Mutating a nanobody against an actinomycete thioredoxin family protein

The target, a thioredoxin family protein from Actinomycetes (possibly one domain of it): MEIVVLTVPDCPHAPLLEEHLSRAMADVGLDGPIVRRTVNSAEDARLRGMRGSPTLLVDGVDPFAVAGMPVSVSCRVQKVPSVAALRQVLRRKSASGDPIPGQQVTVHASSTT

The starting binder, a nanobody: QVQLVESGGGSVQAGGSLRLSCAASGNTDFILAMGWFRQAPGKEREGVAALPWFSGDPYYADSVKGRFTVSLDNAKNTVYLQMNSLKPEDTALYYCAAGDDPRNKDLLRPSSYKYWGQGTQVTVSA

Predicted complex (target, then binder):
């Protein structure tokens, strides 16, 4: 699982998001770094799918994106996601193929020999 | 499981200002966006403004751009709609709405929102 926080220069909001992410990751038993990447232009924001700073990407997907929102480099946070909301996002990271009791719908069927 | 309560409606002369409030309570952790809608008599409910709950800029219907401003008071979980330069055409019942579905494609469509307030009346006299 790849966890990326996109931010713009001089935007102070990433640390609280990263703190909540670290707690949520520990709660669901996930290891690995939270990678912070700086976005320096509107063109880079478009390429990376940033809709404001900070933006969270989980395996390249923003779980808080609302599809009608434009790409933006604005440093603007209304409310940082709670640890509970982030836990739900992380458990849903494989919602298309990650069943609750540790079985994936297609993968675990193939692993029983 | 989200309750929304609007306030701040009233009557004002054309060119005047009003500020609407929408207090959100309950399980607000999973809200992704909030919107303001309005419905005039004999017309369909239409989107006025939307605000992403996490990061991002507010977004407005063309008819209100430059006159209306949406904001959030994070500590109070309260969304405001500041309405300036009001026109008689702005007369309507105003609703606050909250949505929790990331797959919604148009934040100014009522179908994108799950939770609704009861509305507050705004009347603008010529």
């Amino acid at each position: 699982m790849e966890i990326v926080v996109l931010t713009v220069p001089d935007c102070p909001h990433a640390p609280l998001l990263e703190e909540h992410l670290s707690r949520a990751m520990a709660d669901v038993g996930l290891d690995g770094p939270i990678v912070r990447r700086t976005v320096n232009s509107a063109e880079d924001a478009r390429l990376r799918g940033m809709r404001g700073s900070p933006t969270l990407l989980v395996d390249g997907v923003d779980p808080f994106a609302v599809a009608g929102m434009p790409v933006s480099v604005s440093c603007r946070v209304q409310k940082v996601p709670s640890v509970a909301a982030l836990r739900q996002v992380l458990r849903r990271k494989s919602a298309s193929g990650d069943p609750i009791p540790g079985q994936q719908v297609t993968v675990h069927a193939s692993s029983t020999t | 499981q989200v309750q929304l309560v609007e306030s701040g409606g009233g009557s004002v002369q054309a060119g005047g200002s009003l500020r609407l409030s929408c207090a959100a309570s309950g399980n607000t952790d999973f809200i992704l966006a909030m919107g303001w809608f309005r419905q005039a008599p004999g017309k369909e409910r239409e989107g006025v403004a939307a605000l992403p709950w996490f990061s991002g800029d507010p977004y407005y219907a063309d008819s209100v751009k430059g006159r209306f401003t949406v904001s959030l008071d994070n500590a109070k979980n309260t969304v405001y709609l500041q309405m300036n330069s009001l026109k008689p055409e702005d007369t309507a019942l105003y609703y606050c709405a909250a949505g929790d579905d990331p797959r919604n494609k148009d934040l100014l469509r009522p179908s994108s929102y799950k939770y609704w307030g009861q509305g507050t009346q705004v009347t603008v006299s010529a």

The site consists mostly of target loops, spanning Arg51 to Pro54 and Phe64 to Ser82, bordered by helical residues such as Leu17, Ala85 and Gln88. The nanobody meets it with all three CDR loops and part of its framework. Numbering is sequential along each chain and follows no antibody scheme.

All structures here are computed, and every effect on binding is inferred from them, not measured. Each variant is made from, and compared with, the best design so far, called the reference.

1. N104S changes a CDR3 asparagine whose backbone hydrogen-bonds to that of target Ala67. The mutation is predicted to be advantageous and joins the reference. Ser104 bonds to target Gly68 instead, while binder Leu107 gains contact with target Met69 and binder Asn74 adds a backbone bond to target Lys79. The smaller side chain may let the loop settle more closely.

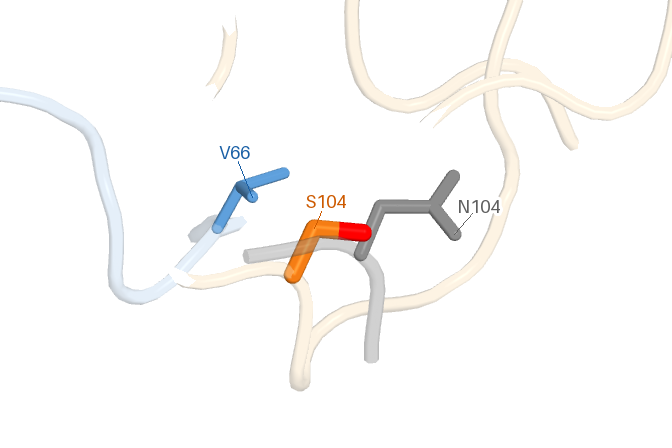
N104S near target Val66, with the old side chain gray, the new one orange and target residues blue. Only one of the repeated predictions is pictured each time, with dashes for its possible hydrogen bonds; some don't hold up in repeat predictions, and the text doesn't count them.

2. F30L, D57F and L107K alter all three CDRs. Binder Phe30 rests against target Gln88, Asp57 hydrogen-bonds to target Ser72 and Ser74, and Leu107 touches target Val66 and Met69. The combination is predicted to be severely damaging and is dropped. No reliable complex emerges. Removing hydrogen bonds and placing a charge on a nonpolar patch are both plausible causes.

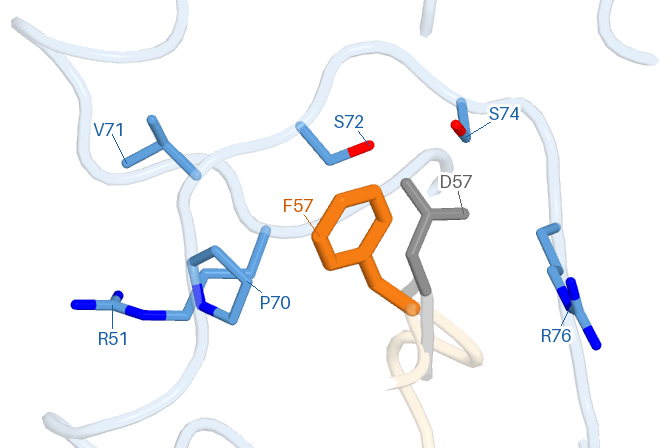
D57F laid onto the earlier pose, near target Ser72, Ser74 and Arg76.

3. F54L replaces a CDR2 ring nestled among target Leu17, Pro54, Phe64, Val77, Val80 and Pro81. This single mutation is predicted to be highly damaging, so the reference stands. The binder shifts, and leucine keeps target Leu17, Phe64 and Pro81 but loses the others. Though also hydrophobic, it seems too small to fill the pocket.

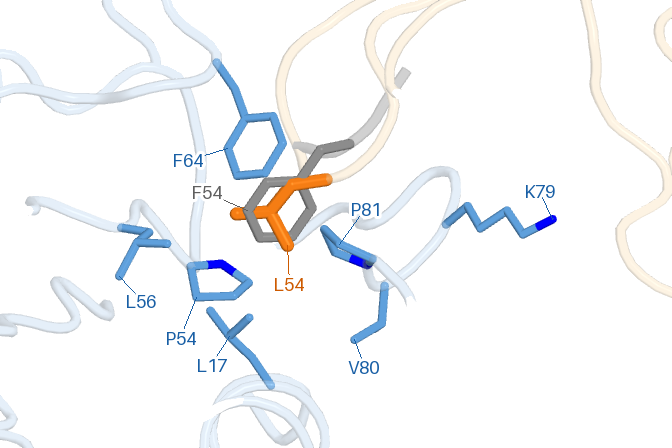
F54L among target Leu17, Pro54, Phe64, Val80 and Pro81.

4. S55G and Y59E both fall in CDR2. Binder Ser55 lies against target Gly52 and hydrogen-bonds to the backbone of target Pro54, whereas Tyr59 has no consistent partner. The pair is predicted to be very damaging and is discarded. The model finds no convincing placement. Glycine removes a hydroxyl and may loosen the loop, but the new glutamate could also be responsible.

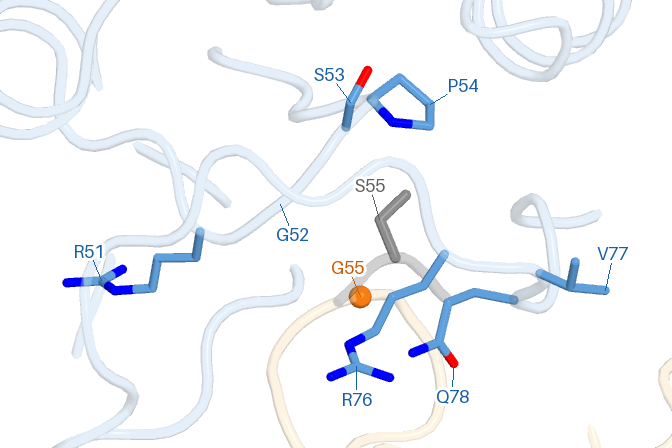
S55G beside target Gly52, Ser53 and Pro54.

5. K105Y swaps a CDR3 lysine that only grazes target Gly68. It is predicted to be damaging, and lysine stays. Tyrosine merely brushes target Ala67 and Gly68, while the backbone bonds from binder Ser104 and Asn74 to target Gly68 and Lys79 disappear. The ring appears to disturb the loop without finding a surface of its own.

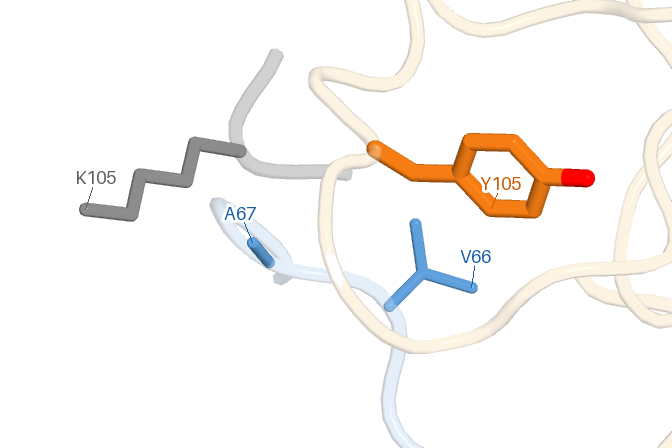
K105Y near target Val66 and Ala67, with the old binder laid onto the new pose.

6. P102F, S104Q and L107V remodel CDR3. Binder Pro102 and Ser104 form backbone bonds with target Ala67 and Gly68, respectively, and Leu107 contacts target Val66 and Met69. The set is predicted to be advantageous and becomes the reference. Phe102 now covers target Val66, Val107 meets target Gly68 and Met69, and Gln104 makes only glancing contact. Binder Ala33 and Tyr59 also reach target Val66 and Met69, respectively. Better nonpolar coverage may outweigh the lost hydrogen bonds, though no single mutation can be credited.

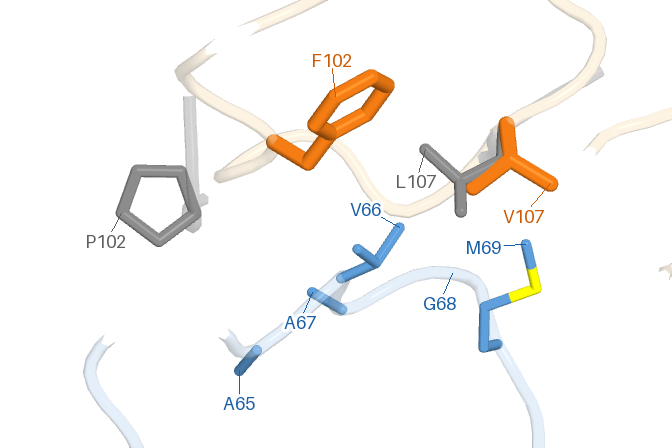
L107V and P102F along the target loop from Ala65 to Met69.

7. D29Y, L32Y and W53S come next. Binder Asp29 hydrogen-bonds to target Ser82, Leu32 touches target Phe64, and Trp53 lies against target Lys79, with their backbones bonded. Together they are predicted to be strongly damaging, and none is kept. With no dependable pose, one can only suspect crowding by the tyrosines or the loss of the tryptophan's broad face.

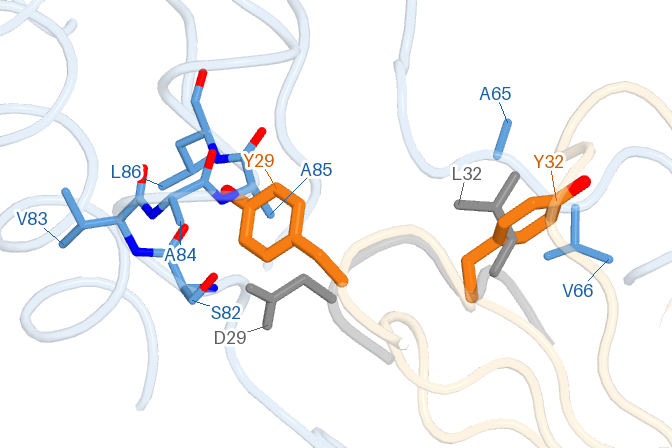
D29Y and L32Y laid onto the earlier pose, near target Val66, Ser82 and Ala85.

8. P52L, F54L and D57S all alter CDR2. Binder Pro52 contacts target Met69 and makes a backbone bond to target Gln78, Phe54 fills its pocket, and Asp57 bonds to target Ser74. The reference is retained, as this variant is predicted to be severely damaging. Its binding mode is unresolved. F54L fared badly alone and may be explanation enough.

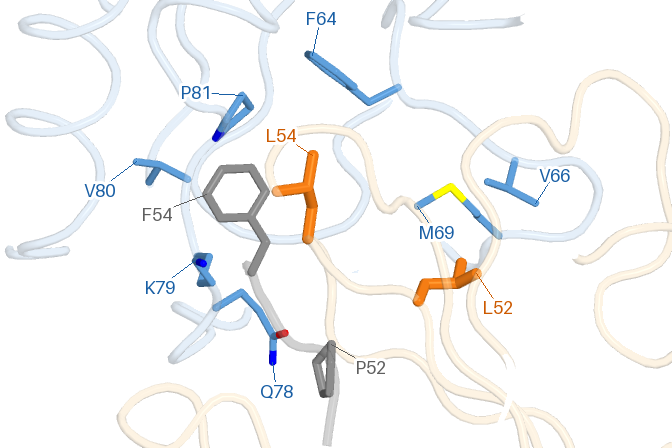
F54L and P52L near target Phe64, Met69, Gln78 and Pro81.

9. A50W and Y59I replace binder Ala50, which scarcely reaches target Met69, and Tyr59, which lies on target Met69 and Pro70. The pair is predicted to be advantageous and is carried forward. Ile59 keeps both contacts, Trp50 has no stable partner, and binder Val107 gains a backbone bond with target Ala67. The benefit may come indirectly, through repositioning of CDR3, and cannot be assigned to either mutation.

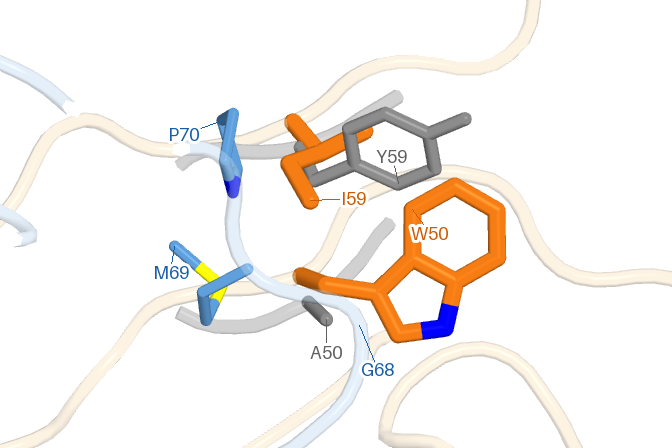
Y59I and A50W beside target Gly68, Met69 and Pro70.

10. L51F, W53H and F54Y change binder residues that touch target Gln78, target Lys79 and the hydrophobic pocket, respectively. The prediction is that they are highly damaging, and they are set aside. His53 still meets target Lys79 but loses the backbone bond, Phe51 leaves target Gln78, and Tyr54 loses target Leu17, Pro54 and Val77. The added hydroxyl may suit the nonpolar pocket poorly, although the neighboring mutations could also displace the ring.

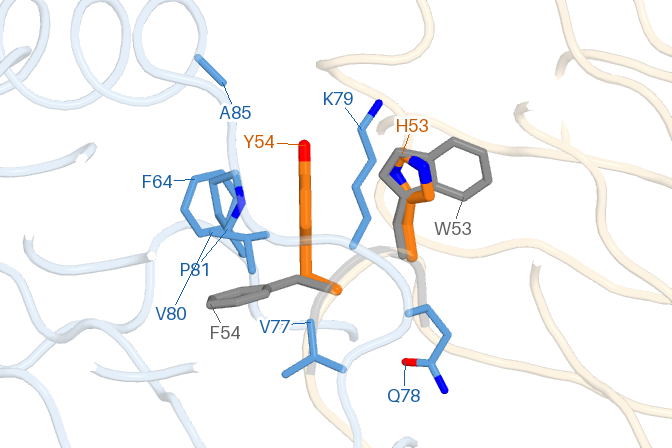
F54Y and W53H near target Phe64 and the stretch from Val77 to Pro81.

11. D29S shortens the CDR1 residue that hydrogen-bonds to target Ser82. Predicted to be damaging, it is not adopted. Serine holds no steady contact, suggesting that its hydroxyl cannot match the reach or charge of the carboxylate.

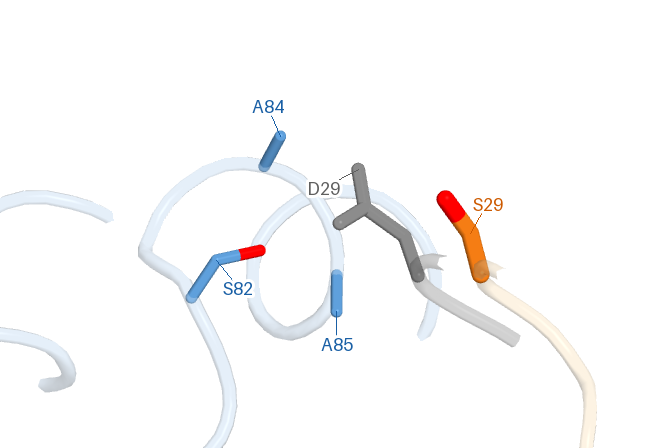
D29S near target Ser82, Ala84 and Ala85.

12. G56R and V107L enlarge two binder residues. The Gly56 backbone bonds to target Arg76 and Gln78, while Val107 lies along target Val66 to Met69. This variant is predicted to be very damaging and is abandoned. No trustworthy pose is found. Since earlier references carried Leu107, arginine is the likelier cause, bringing bulk and positive charge to a close backbone pairing with target Arg76.

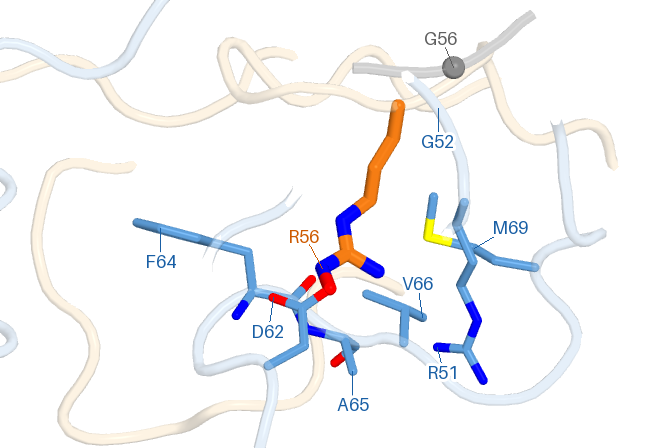
G56R with target Arg51, Gly52, Asp62 and Phe64 among the residues drawn.

13. I59F puts a ring where binder Ile59 contacts target Met69 and Pro70. The change is predicted to be damaging, so isoleucine remains. Phenylalanine keeps target Met69 but loses Pro70. Tyrosine reached both in an earlier reference, so the problem may be fit in the present setting rather than aromatic character itself.

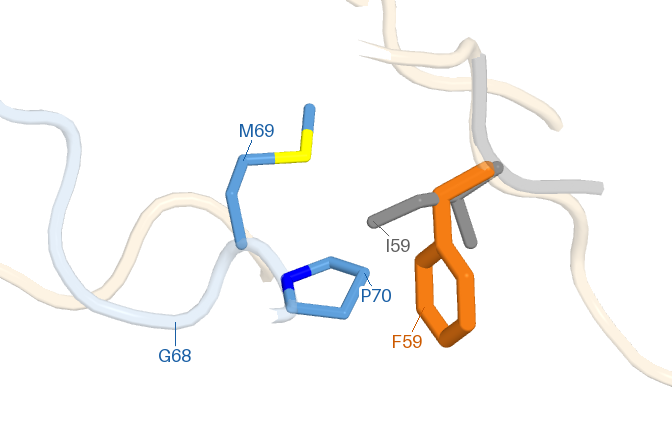
I59F beside target Gly68, Met69 and Pro70.

14. D29A removes the binder carboxylate that bonds to target Ser82. It is predicted to be damaging and is left out. Alanine only skims target Ser82 and Ala85. Together with the serine result, this points to a useful role for that hydrogen bond.

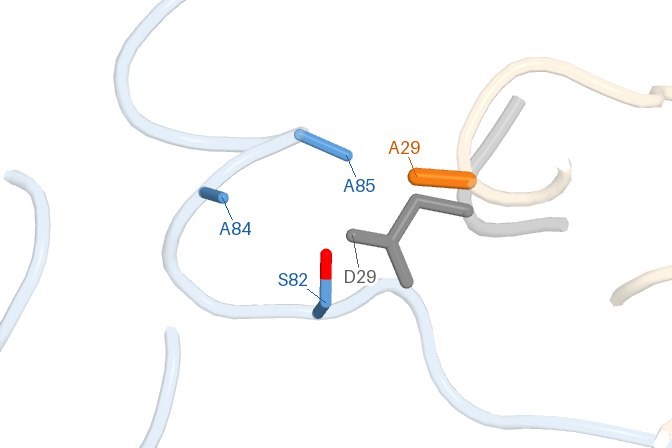
D29A near target Ser82, Ala84 and Ala85.

15. F30Y, S55T and F102G span the three CDRs. Binder Phe30 touches target Ala85 and Gln88, Ser55 engages target Gly52 and Pro54, and Phe102 covers target Val66. The trio is predicted to be strongly damaging, leaving the reference unchanged. Tyr30 loses target Ala85, and Gly102 loses target Val66. Thr55 keeps its hydrogen bond and adds contacts, but binder Phe54 loses target Leu17, Pro54 and Val77. Threonine's extra methyl may unseat that ring, though the three effects cannot be separated.

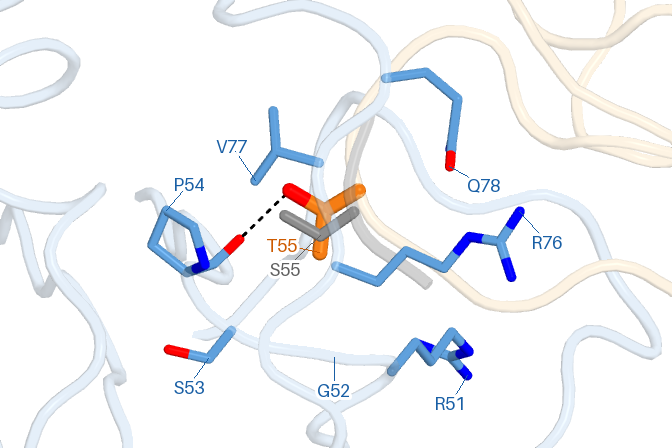
S55T beside target Gly52, Ser53 and Pro54.

16. F30I and D57E replace binder Phe30, which lies on target Ala85 and Gln88, and Asp57, which bonds to target Ser74. The pair is predicted to be tolerated but offers no clear gain, so the reference stays. Glu57 preserves the bond and adds a salt bridge to target Arg76, while Ile30 makes no lasting contact. The gain and loss may cancel.

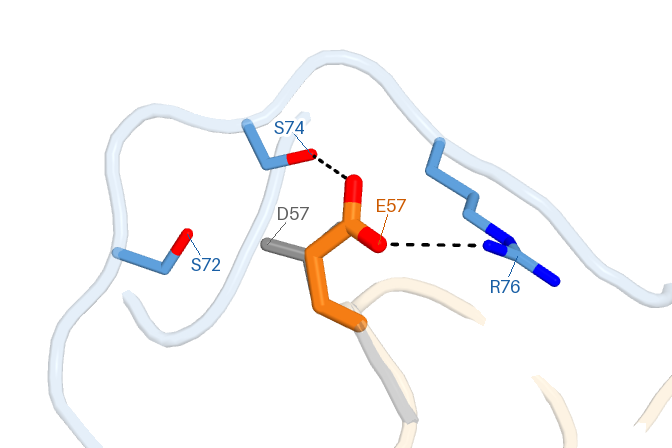
D57E near target Ser72, Ser74 and Arg76.

The best design overall is variant 9, carrying A50W, Y59I, P102F, N104Q and L107V relative to the start. Its modelled interface is confident, and it is predicted to be far better than the starting binder.

Its sequence: QVQLVESGGGSVQAGGSLRLSCAASGNTDFILAMGWFRQAPGKEREGVAWLPWFSGDPIYADSVKGRFTVSLDNAKNTVYLQMNSLKPEDTALYYCAAGDDFRQKDVLRPSSYKYWGQGTQVTVSA

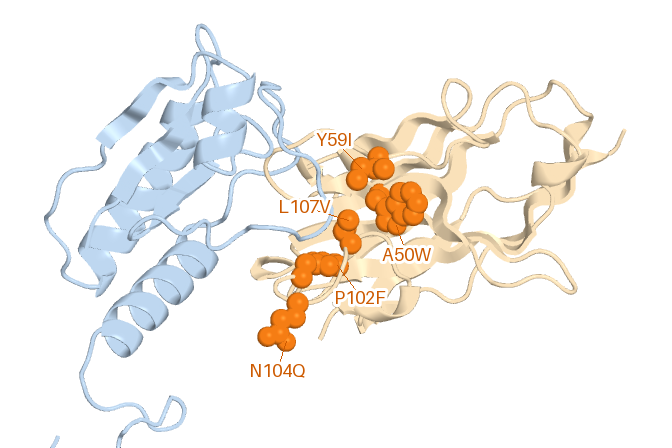
The final complex, with the target pale blue, the binder pale orange and side chains that differ from the start as orange spheres.

The predictions favor a binder anchored by CDR2. Binder Phe54 fills the pocket around target Leu17, Phe64 and Val80, while the backbone of binder residues 52 to 56 hydrogen-bonds to target Arg76, Gln78 and Lys79. Small binder Ser55 and Gly56 appear to suit this close approach, and framework Asn74 and Asn77 add bonds to target Lys79. The target loop from Val66 to Pro70 favors well-fitted nonpolar partners, here binder Ile59, Phe102 and Val107. At the edges, the models favor aspartate at binder position 29 for target Ser82, and an acidic residue at 57 for target Ser74.

They disfavor leucine at binder position 54, serine or alanine at 29, phenylalanine at 59 and tyrosine at 105. Tyrosine at 54, bulk at 56 and charge at 107 are also suspect, though each appears only alongside other mutations.